Nanobody mutations against a BppU N-terminal domain

The site posed a mixed chemical problem: a binder had to cover nonpolar side chains on β-strands while accommodating exposed backbone groups and nearby acidic residues. The target was a BppU N-terminal domain-containing protein from Bacillales. All structures and binding effects described here were computed, not measured.

Target sequence: MTARNQNFVMYAGDTVEIEVPVANTDLTGVTIKWAMKRSVKGDNTLYRETPSGIEITDAAAGIFMIKLESIDTKDLIGSFYHEAELMDAIGNVSTIMTGTITIKPSGV

Starting nanobody: QVQLQESGGGLVQAGGSLRLSCAASGTNLSNYDRGWYRQAPGKERELVAGISRGGDTEYADSVKGRFTISRDNAKNTVYLQMNSLKPEDTAVYYCAVLSRINGRLGASGGYWGQGTQVTVSS

Predicted structure:
């Protein structure tokens, strides 16, 4: 089950917490990996995985949170693709979220 | 798989009313934030109204006082009552399950319906 079109807008250098629901998905015991990139097939600009910058806030409801710190995006501008994958306890991998992040410039 | 189906759109004269429904299937969405977006030709999709899992509501300034969002968790359904419609309300209306950014509803939608056309004639 994939939450598509998870499109966010933020300012460069803001501290943000993004809460994402993944319906019909139990996150108990999984690893979540998240990446943000200039293009779908490009190198990672940012990467997070549980428990570092990715928190499973309600495993039974399929809710997780992505934390971005000021330093992560301070020098970034423009549109980025992002996605998350889950890996279950036996190593099966599935894409659970895709979308775009638009980072607007900050004056400070 | 989560499926969202909008209904209730159509053609209406300015000042009229419509009620949109968004029925969900494939999972129970009572623990999720739900909402309505709209997209007029040549414009970006914008949040119109959101309703939290706890029943709190938020509205775009352009519809505040005219539109009312509600939910019926037993029917897995969200409604948008649209009163005092104006030609500028003409758009395709989409329901969605909402994400949050810094705790605010409707930072983005996910799990979208196919949309329903609302056309308001002057």
């Amino acid at each position: 089950m994939t939450a598509r079109n998870q499109n966010f807008v933020m300012y460069a250098g803001d501290t943000v917490e993004i809460e994402v629901p993944v319906a019909n998905t139990d996150l108990t015991g999984v690893t979540i990996k998240w990446a943000m990139k200039r293009s779908v097939k490009g190198d990672n600009t940012l990467y997070r995985e549980t428990p570092s910058g990715i928190e499973i806030t309600d495993a039974a409801a399929g809710i997780f949170m992505i934390k971005l710190e000021s330093i992560d995006t301070k020098d970034l501008i423009g549109s980025f693709y992002h996605e998350a994958e889950l890996m279950d306890a036996i190593g099966n991998v599935s894409t659970i979220m895709t979308g775009t992040i638009t980072i607007k410039p900050s004056g400070v | 798989q989560v499926q969202l189906q909008e209904s209730g759109g159509g053609l209406v004269q300015a000042g009229g009313s419509l009620r949109l429904s968004c029925a969900a299937s494939g999972t129970n969405l009572s623990n999720y934030d739900r909402g309505w977006y709209r997209q007029a030709p040549g414009k970006e999709r914008e949040l119109v109204a959101g309703i939290s899992r706890g029943g709190d509501t938020e509205y775009a300034d352009s519809v505040k006082g005219r539109f009312t969002i509600s939910r019926d968790n037993a029917k897995n359904t969200v409604y948008l009552q649209m009163n005092s419609l104006k030609p500028e309300d003409t758009a395709v209306y989409y329901c969605a399950v909402l994400s949050r950014i810094n705790g605010r509803l409707g930072a983005s939608g996910g799990y979208w319906g196919q949309g329903t056309q609302v056309t308001v004639s002057s």

Numbering ran sequentially along each chain, not by an antibody scheme. Every mutation was made in the binder, on the current lead, which was initially the starting nanobody.

1. The N102R variant's predicted affinity was lower than that of the starting nanobody. In CDR3, Asn102 had hydrogen-bonded to the backbone of target Glu17 through both its side chain and its main chain. Arginine kept the main-chain bond, reached target Val16 and formed a salt bridge with target Asp14, apparently too little compensation for the lost side-chain bond.

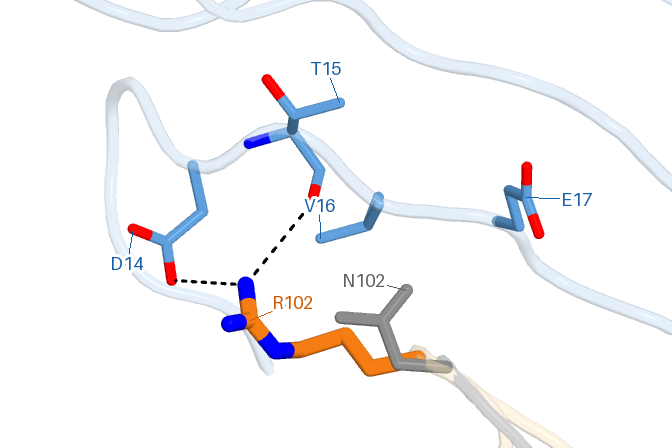
N102R beside target Asp14, Val16 and Glu17, with the old side chain gray, the new one orange and target residues blue. Throughout, dashed lines are the polar contacts of just the one model drawn; the text follows the consensus of the predictions, so the two can differ.

2. With I101Y and G109A, both in CDR3, modelled binding got far worse. Binder Ile101 had rested against target Val16 and Ile18, while Gly109 only grazed target Arg4 through Gln6. The variant could not be placed reliably, so contacts offered no explanation, and neither mutation could be blamed individually.

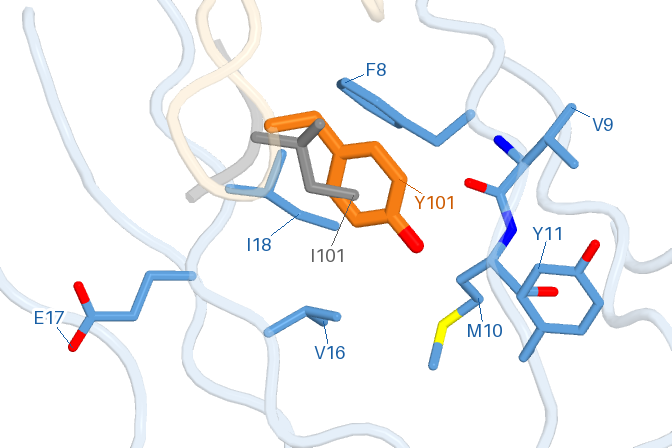
I101Y, overlaid on the earlier pose, near target Phe8, Met10, Val16 and Ile18.

3. S99K and A107L in CDR3 were expected to lower affinity sharply. Both original residues had touched target Phe8, and binder Ser99 had also hydrogen-bonded to target Gln6. No dependable complex emerged; the longer side chains may have crowded the space around the ring.

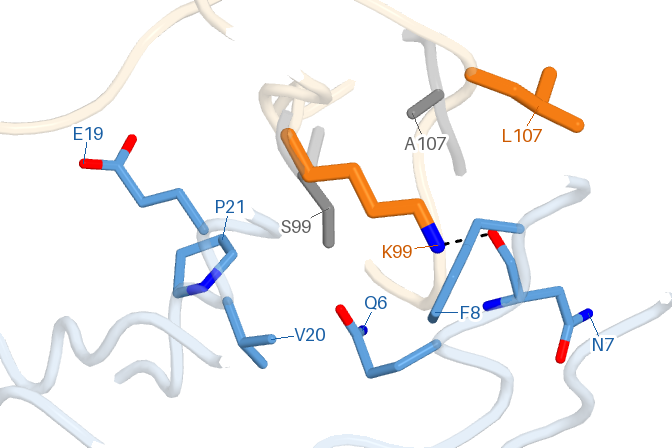
S99K and A107L near target Gln6, Phe8 and Pro21.

4. S99T with Y111L likely made the binder much looser. In CDR3, Tyr111 had covered target Met1, Ala3 and Ala23 and hydrogen-bonded to the Ala23 backbone, which a leucine side chain cannot do. Threonine added a branch near target Gln6 and Phe8. The binding geometry became uncertain, leaving the responsible mutation unidentified.

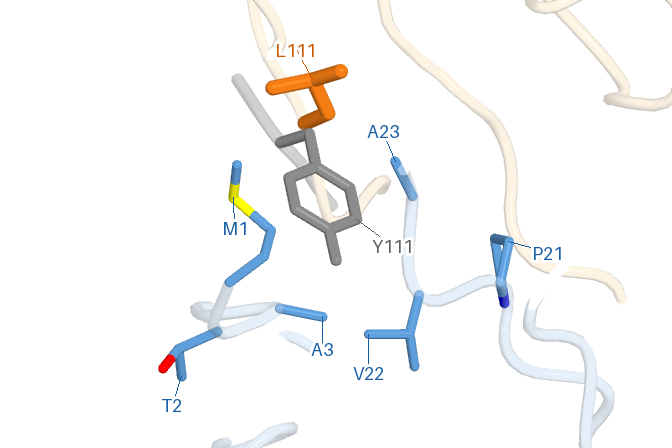
Y111L near target Met1, Ala3 and Ala23.

5. Following R34M and I101Y, predicted affinity increased, and this variant became the current lead. Binder Tyr101 lay against target Phe8, Met10 and Val16, where isoleucine had reached Val16 and Ile18. A broad ring plausibly suited this nonpolar patch. CDR1 position 34 made no persistent target contact before or after, but an indirect contribution remained possible. Elsewhere, binder Asn31 gained contact with target Ala61, while binder Thr27 lost its hydrogen bond to target Asn24.

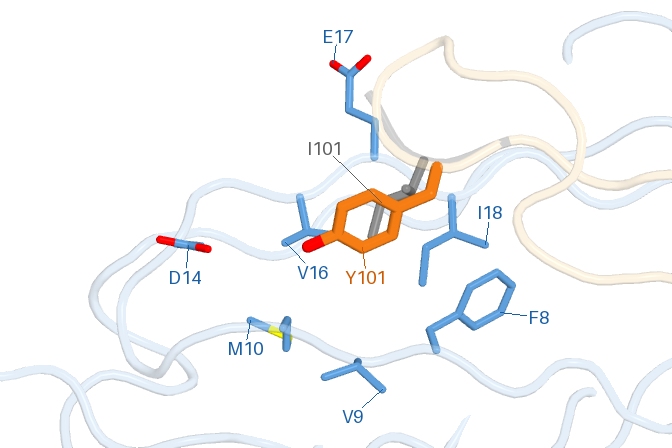
I101Y near target Phe8, Met10 and Val16.

6. The outcome for Y32F, G109Q and G110S was a binder likely looser than the current lead. In CDR1, Phe32 still met target Pro21, Ala23 and Ile63, but lacked the hydroxyl that had bonded to the backbone of target Ala61. Binder Gln109 gained a backbone hydrogen bond to target Gln6, and Ser110 made only glancing contact. The missing hydroxyl was a plausible cause, though never tested alone.

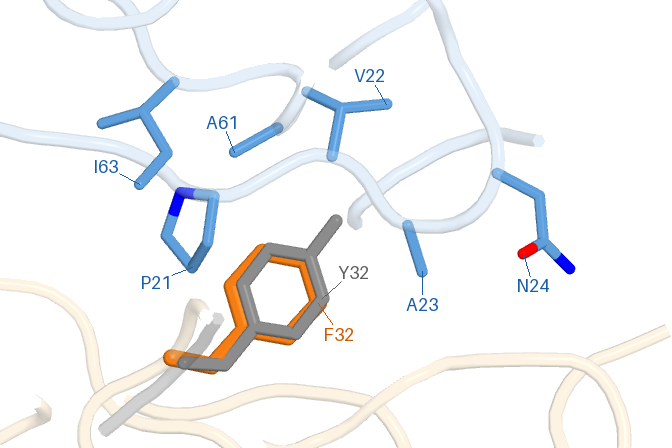
Y32F near target Pro21, Ala61 and Ile63.

7. The Y111E variant's computed affinity was about the same as that of the current lead, which was retained. Glutamate gave up the tyrosine's packing and hydrogen bonds around the target's N-terminus and Ala23. Meanwhile, binder Thr27 regained its bond to target Asn24, and binder Arg100 settled against target Glu19. Either these compensated, or the tyrosine contributed less than its contacts suggested.

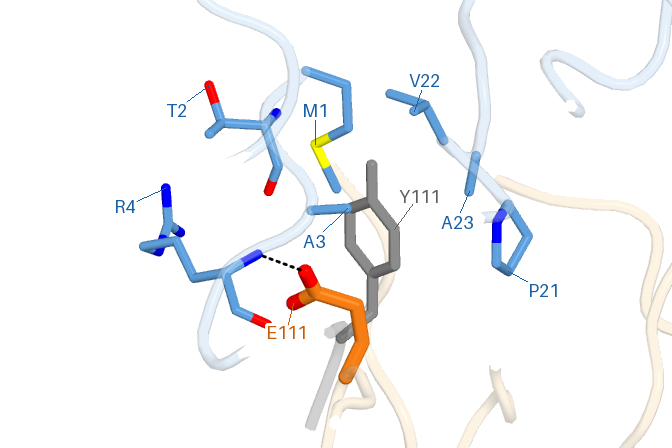
Y111E near target Met1, Ala3, Arg4 and Ala23.

8. With R53Y, predicted binding got much worse. Arg53 in CDR2 had formed a salt bridge with target Glu19, and the variant had no trustworthy placement. The positive charge may have been especially useful because binder Asp33 also lay near that glutamate, a repulsion that neutral tyrosine could not offset.

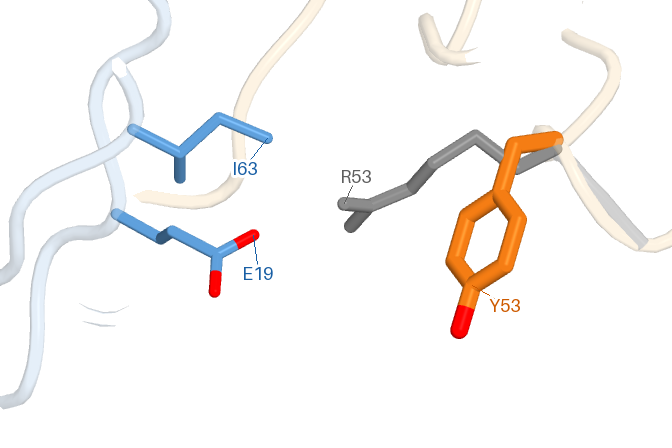
R53Y, overlaid on the earlier pose, near target Glu19 and Ile63.

9. T27L, S99Y and Y111K together were expected to reduce affinity greatly. Thr27 in CDR1 had only brushed target Ala23 and Asn24, Ser99 had bonded to target Gln6, and Tyr111 had covered the target's N-terminus. No reliable arrangement was found. Crowding at binder position 99 would fit all three variants that enlarged the serine, although each carried other mutations.

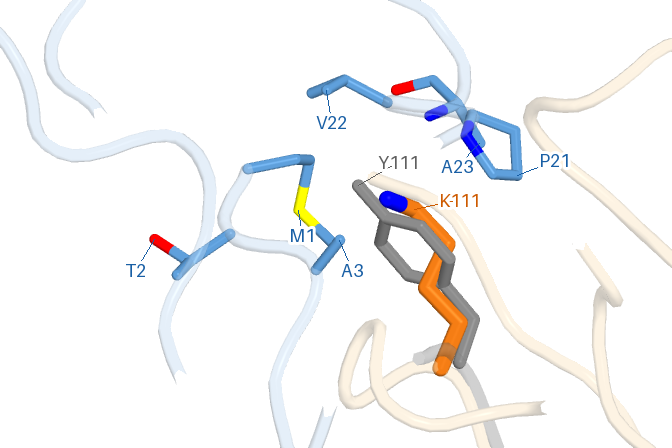
Y111K, overlaid on the earlier pose, near target Met1, Ala3 and Ala23.

10. R53H likely made the binder looser than the current lead. Histidine, shorter and mostly uncharged, lost the salt bridge to target Glu19 and found no lasting replacement. Binder Tyr32 also lost its packing against target Ala23. Together with R53Y, this suggested that the position needed arginine's reach, its charge or both.

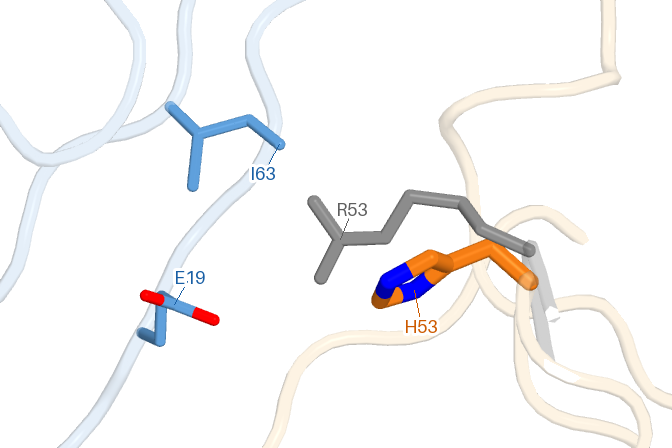
R53H near target Glu19 and Ile63.

11. Following Y101R, modelled affinity decreased steeply. The binder's tyrosine had covered target Phe8, Met10 and Val16, whereas the arginine variant had no well-defined binding mode. A flexible, charged side chain was probably a poor partner for this hydrophobic surface.

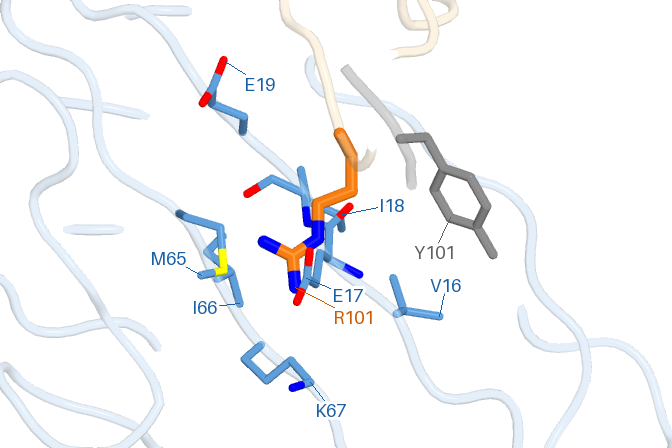
Y101R, overlaid on the earlier pose, near target Val16, Glu17, Ile18 and Glu19.

12. For G26Y, the outcome was a binder likely tighter than the current lead, and the mutation was carried forward. Local contacts did not explain it: in CDR1, glycine and tyrosine alike only skimmed target Asn24. Farther away, binder Arg100 gained packing against target Glu19, and target Gln6 exchanged its hydrogen bond with binder Ser99 for one with the binder's Gly109 backbone. The effect may have been indirect.

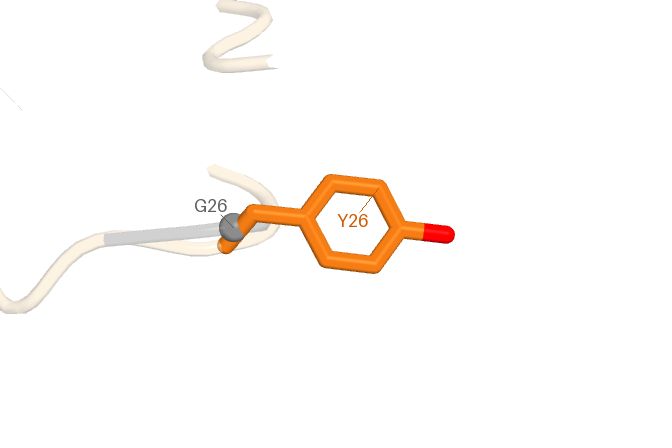
G26Y, with no target residue close enough to be drawn.

13. The A107D variant's predicted affinity was lower than that of the current lead. Binder Ala107 had leaned on target Phe8, but aspartate held no stable contact. Neighboring binder Ser108 lost its hydrogen bonds to the backbone of target Asn5 and Asn7, though it gained packing against Asn7. In this version of the loop, a carboxylate beside the ring seemed to disturb the local fit.

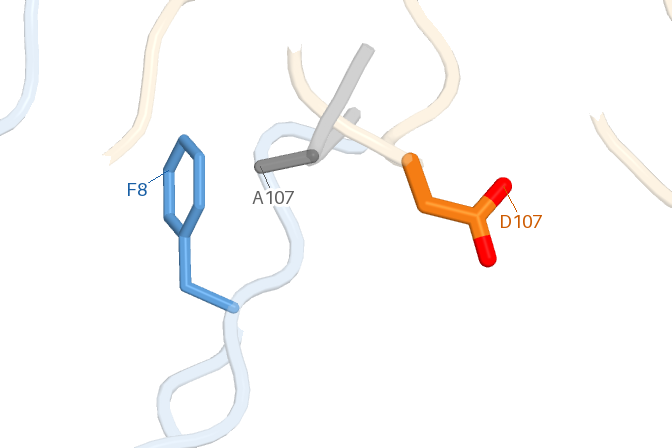
A107D beside target Phe8.

14. With A107D, G109A and G110P combined, computed binding got better, giving a new lead. Binder Pro110 nestled against target Ala3, Gln6 and Pro21, where glycine had made little contact. Asp107 now met target Phe8, and target Gln6 switched its hydrogen bond from binder position 109 back to Ser99. Proline may have filled space and stiffened CDR3, but its effect was not separated from that of G109A. Context evidently mattered: A107D alone, and G109A paired with I101Y, had both fared poorly earlier.

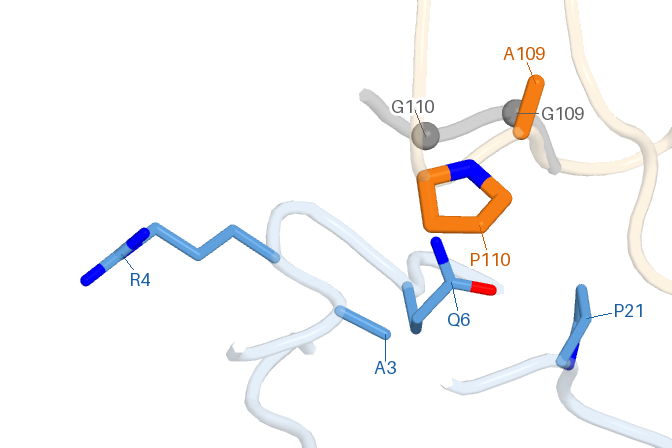
G110P and G109A near target Ala3, Arg4, Gln6 and Pro21.

15. L98V, N102R and S108T in CDR3 were expected to lower affinity substantially. Binder position 98 stayed at the fringe of target Pro21. Arg102 again gained the salt bridge to target Asp14, this time giving up side-chain bonds to the backbone of target Thr15 and Glu17. Thr108 kept the bond to target Asn5 but lost the one to Asn7, and binder Asp107 and Tyr111 also shed contacts. The accumulated loss of bonds to the target backbone was a plausible explanation.

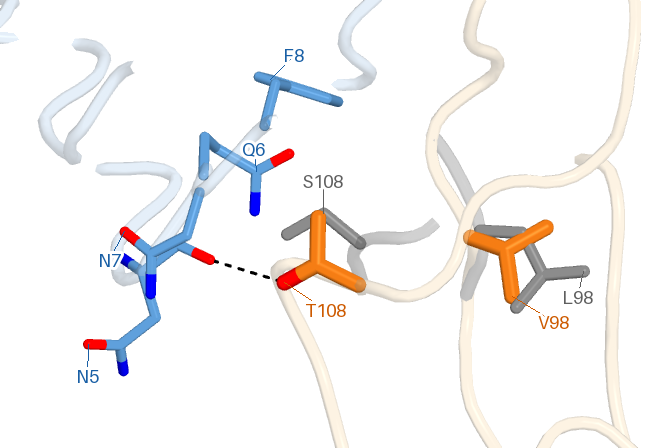
S108T and L98V, with target Asn5, Gln6, Asn7 and Phe8.

16. Y101F with P110D likely made the binder far looser than the current lead. Binder Tyr101 had covered target Phe8, Met10, Val16 and Ile18, and Pro110 had sat against target Ala3, Gln6 and Pro21. Phenylalanine kept the ring, so replacing rigid proline with a charged residue looked the harsher change. With no credible complex and neither mutation tested alone, a role for the tyrosine hydroxyl remained open.

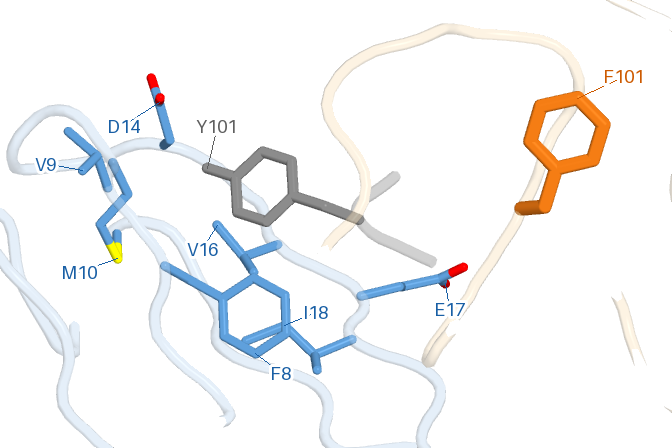
Y101F, overlaid on the earlier pose, near target Phe8, Met10, Val16 and Ile18.

The best design overall was variant 14, carrying G26Y, R34M, I101Y, A107D, G109A and G110P. It was predicted to bind far better than the starting nanobody, and its interface was modelled with confidence.

Final sequence: QVQLQESGGGLVQAGGSLRLSCAASYTNLSNYDMGWYRQAPGKERELVAGISRGGDTEYADSVKGRFTISRDNAKNTVYLQMNSLKPEDTAVYYCAVLSRYNGRLGDSAPYWGQGTQVTVSS

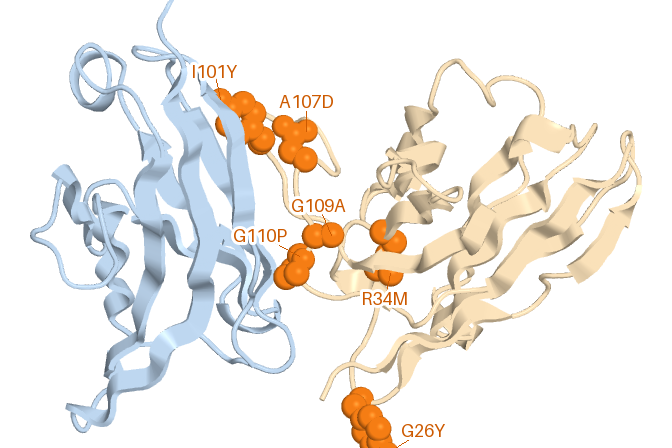
The final complex, with the target pale blue, the binder pale orange and side chains that differ from the start as orange spheres.

The predictions favored a binder whose CDR3 combined nonpolar cover with hydrogen bonds to the target backbone. Binder Tyr101 covered the patch around target Phe8, Met10 and Val16, and Pro110, introduced with Asp107 and Ala109, fitted against target Ala3, Gln6 and Pro21. Short polar side chains were preferred at binder Asn102 and, on evidence from combined mutations only, at Ser99 and Ser108. Outside CDR3, the models favored Arg53 opposite target Glu19, probably Tyr32 with its hydroxyl on target Ala61, and Tyr26 for reasons that remained unclear. Binder Tyr111 looked replaceable, at least by glutamate. The predictions argued against arginine at binder positions 101 and 102, loss of the charge at 53, probably added bulk at 99, and aspartate at 107 without the accompanying loop mutations.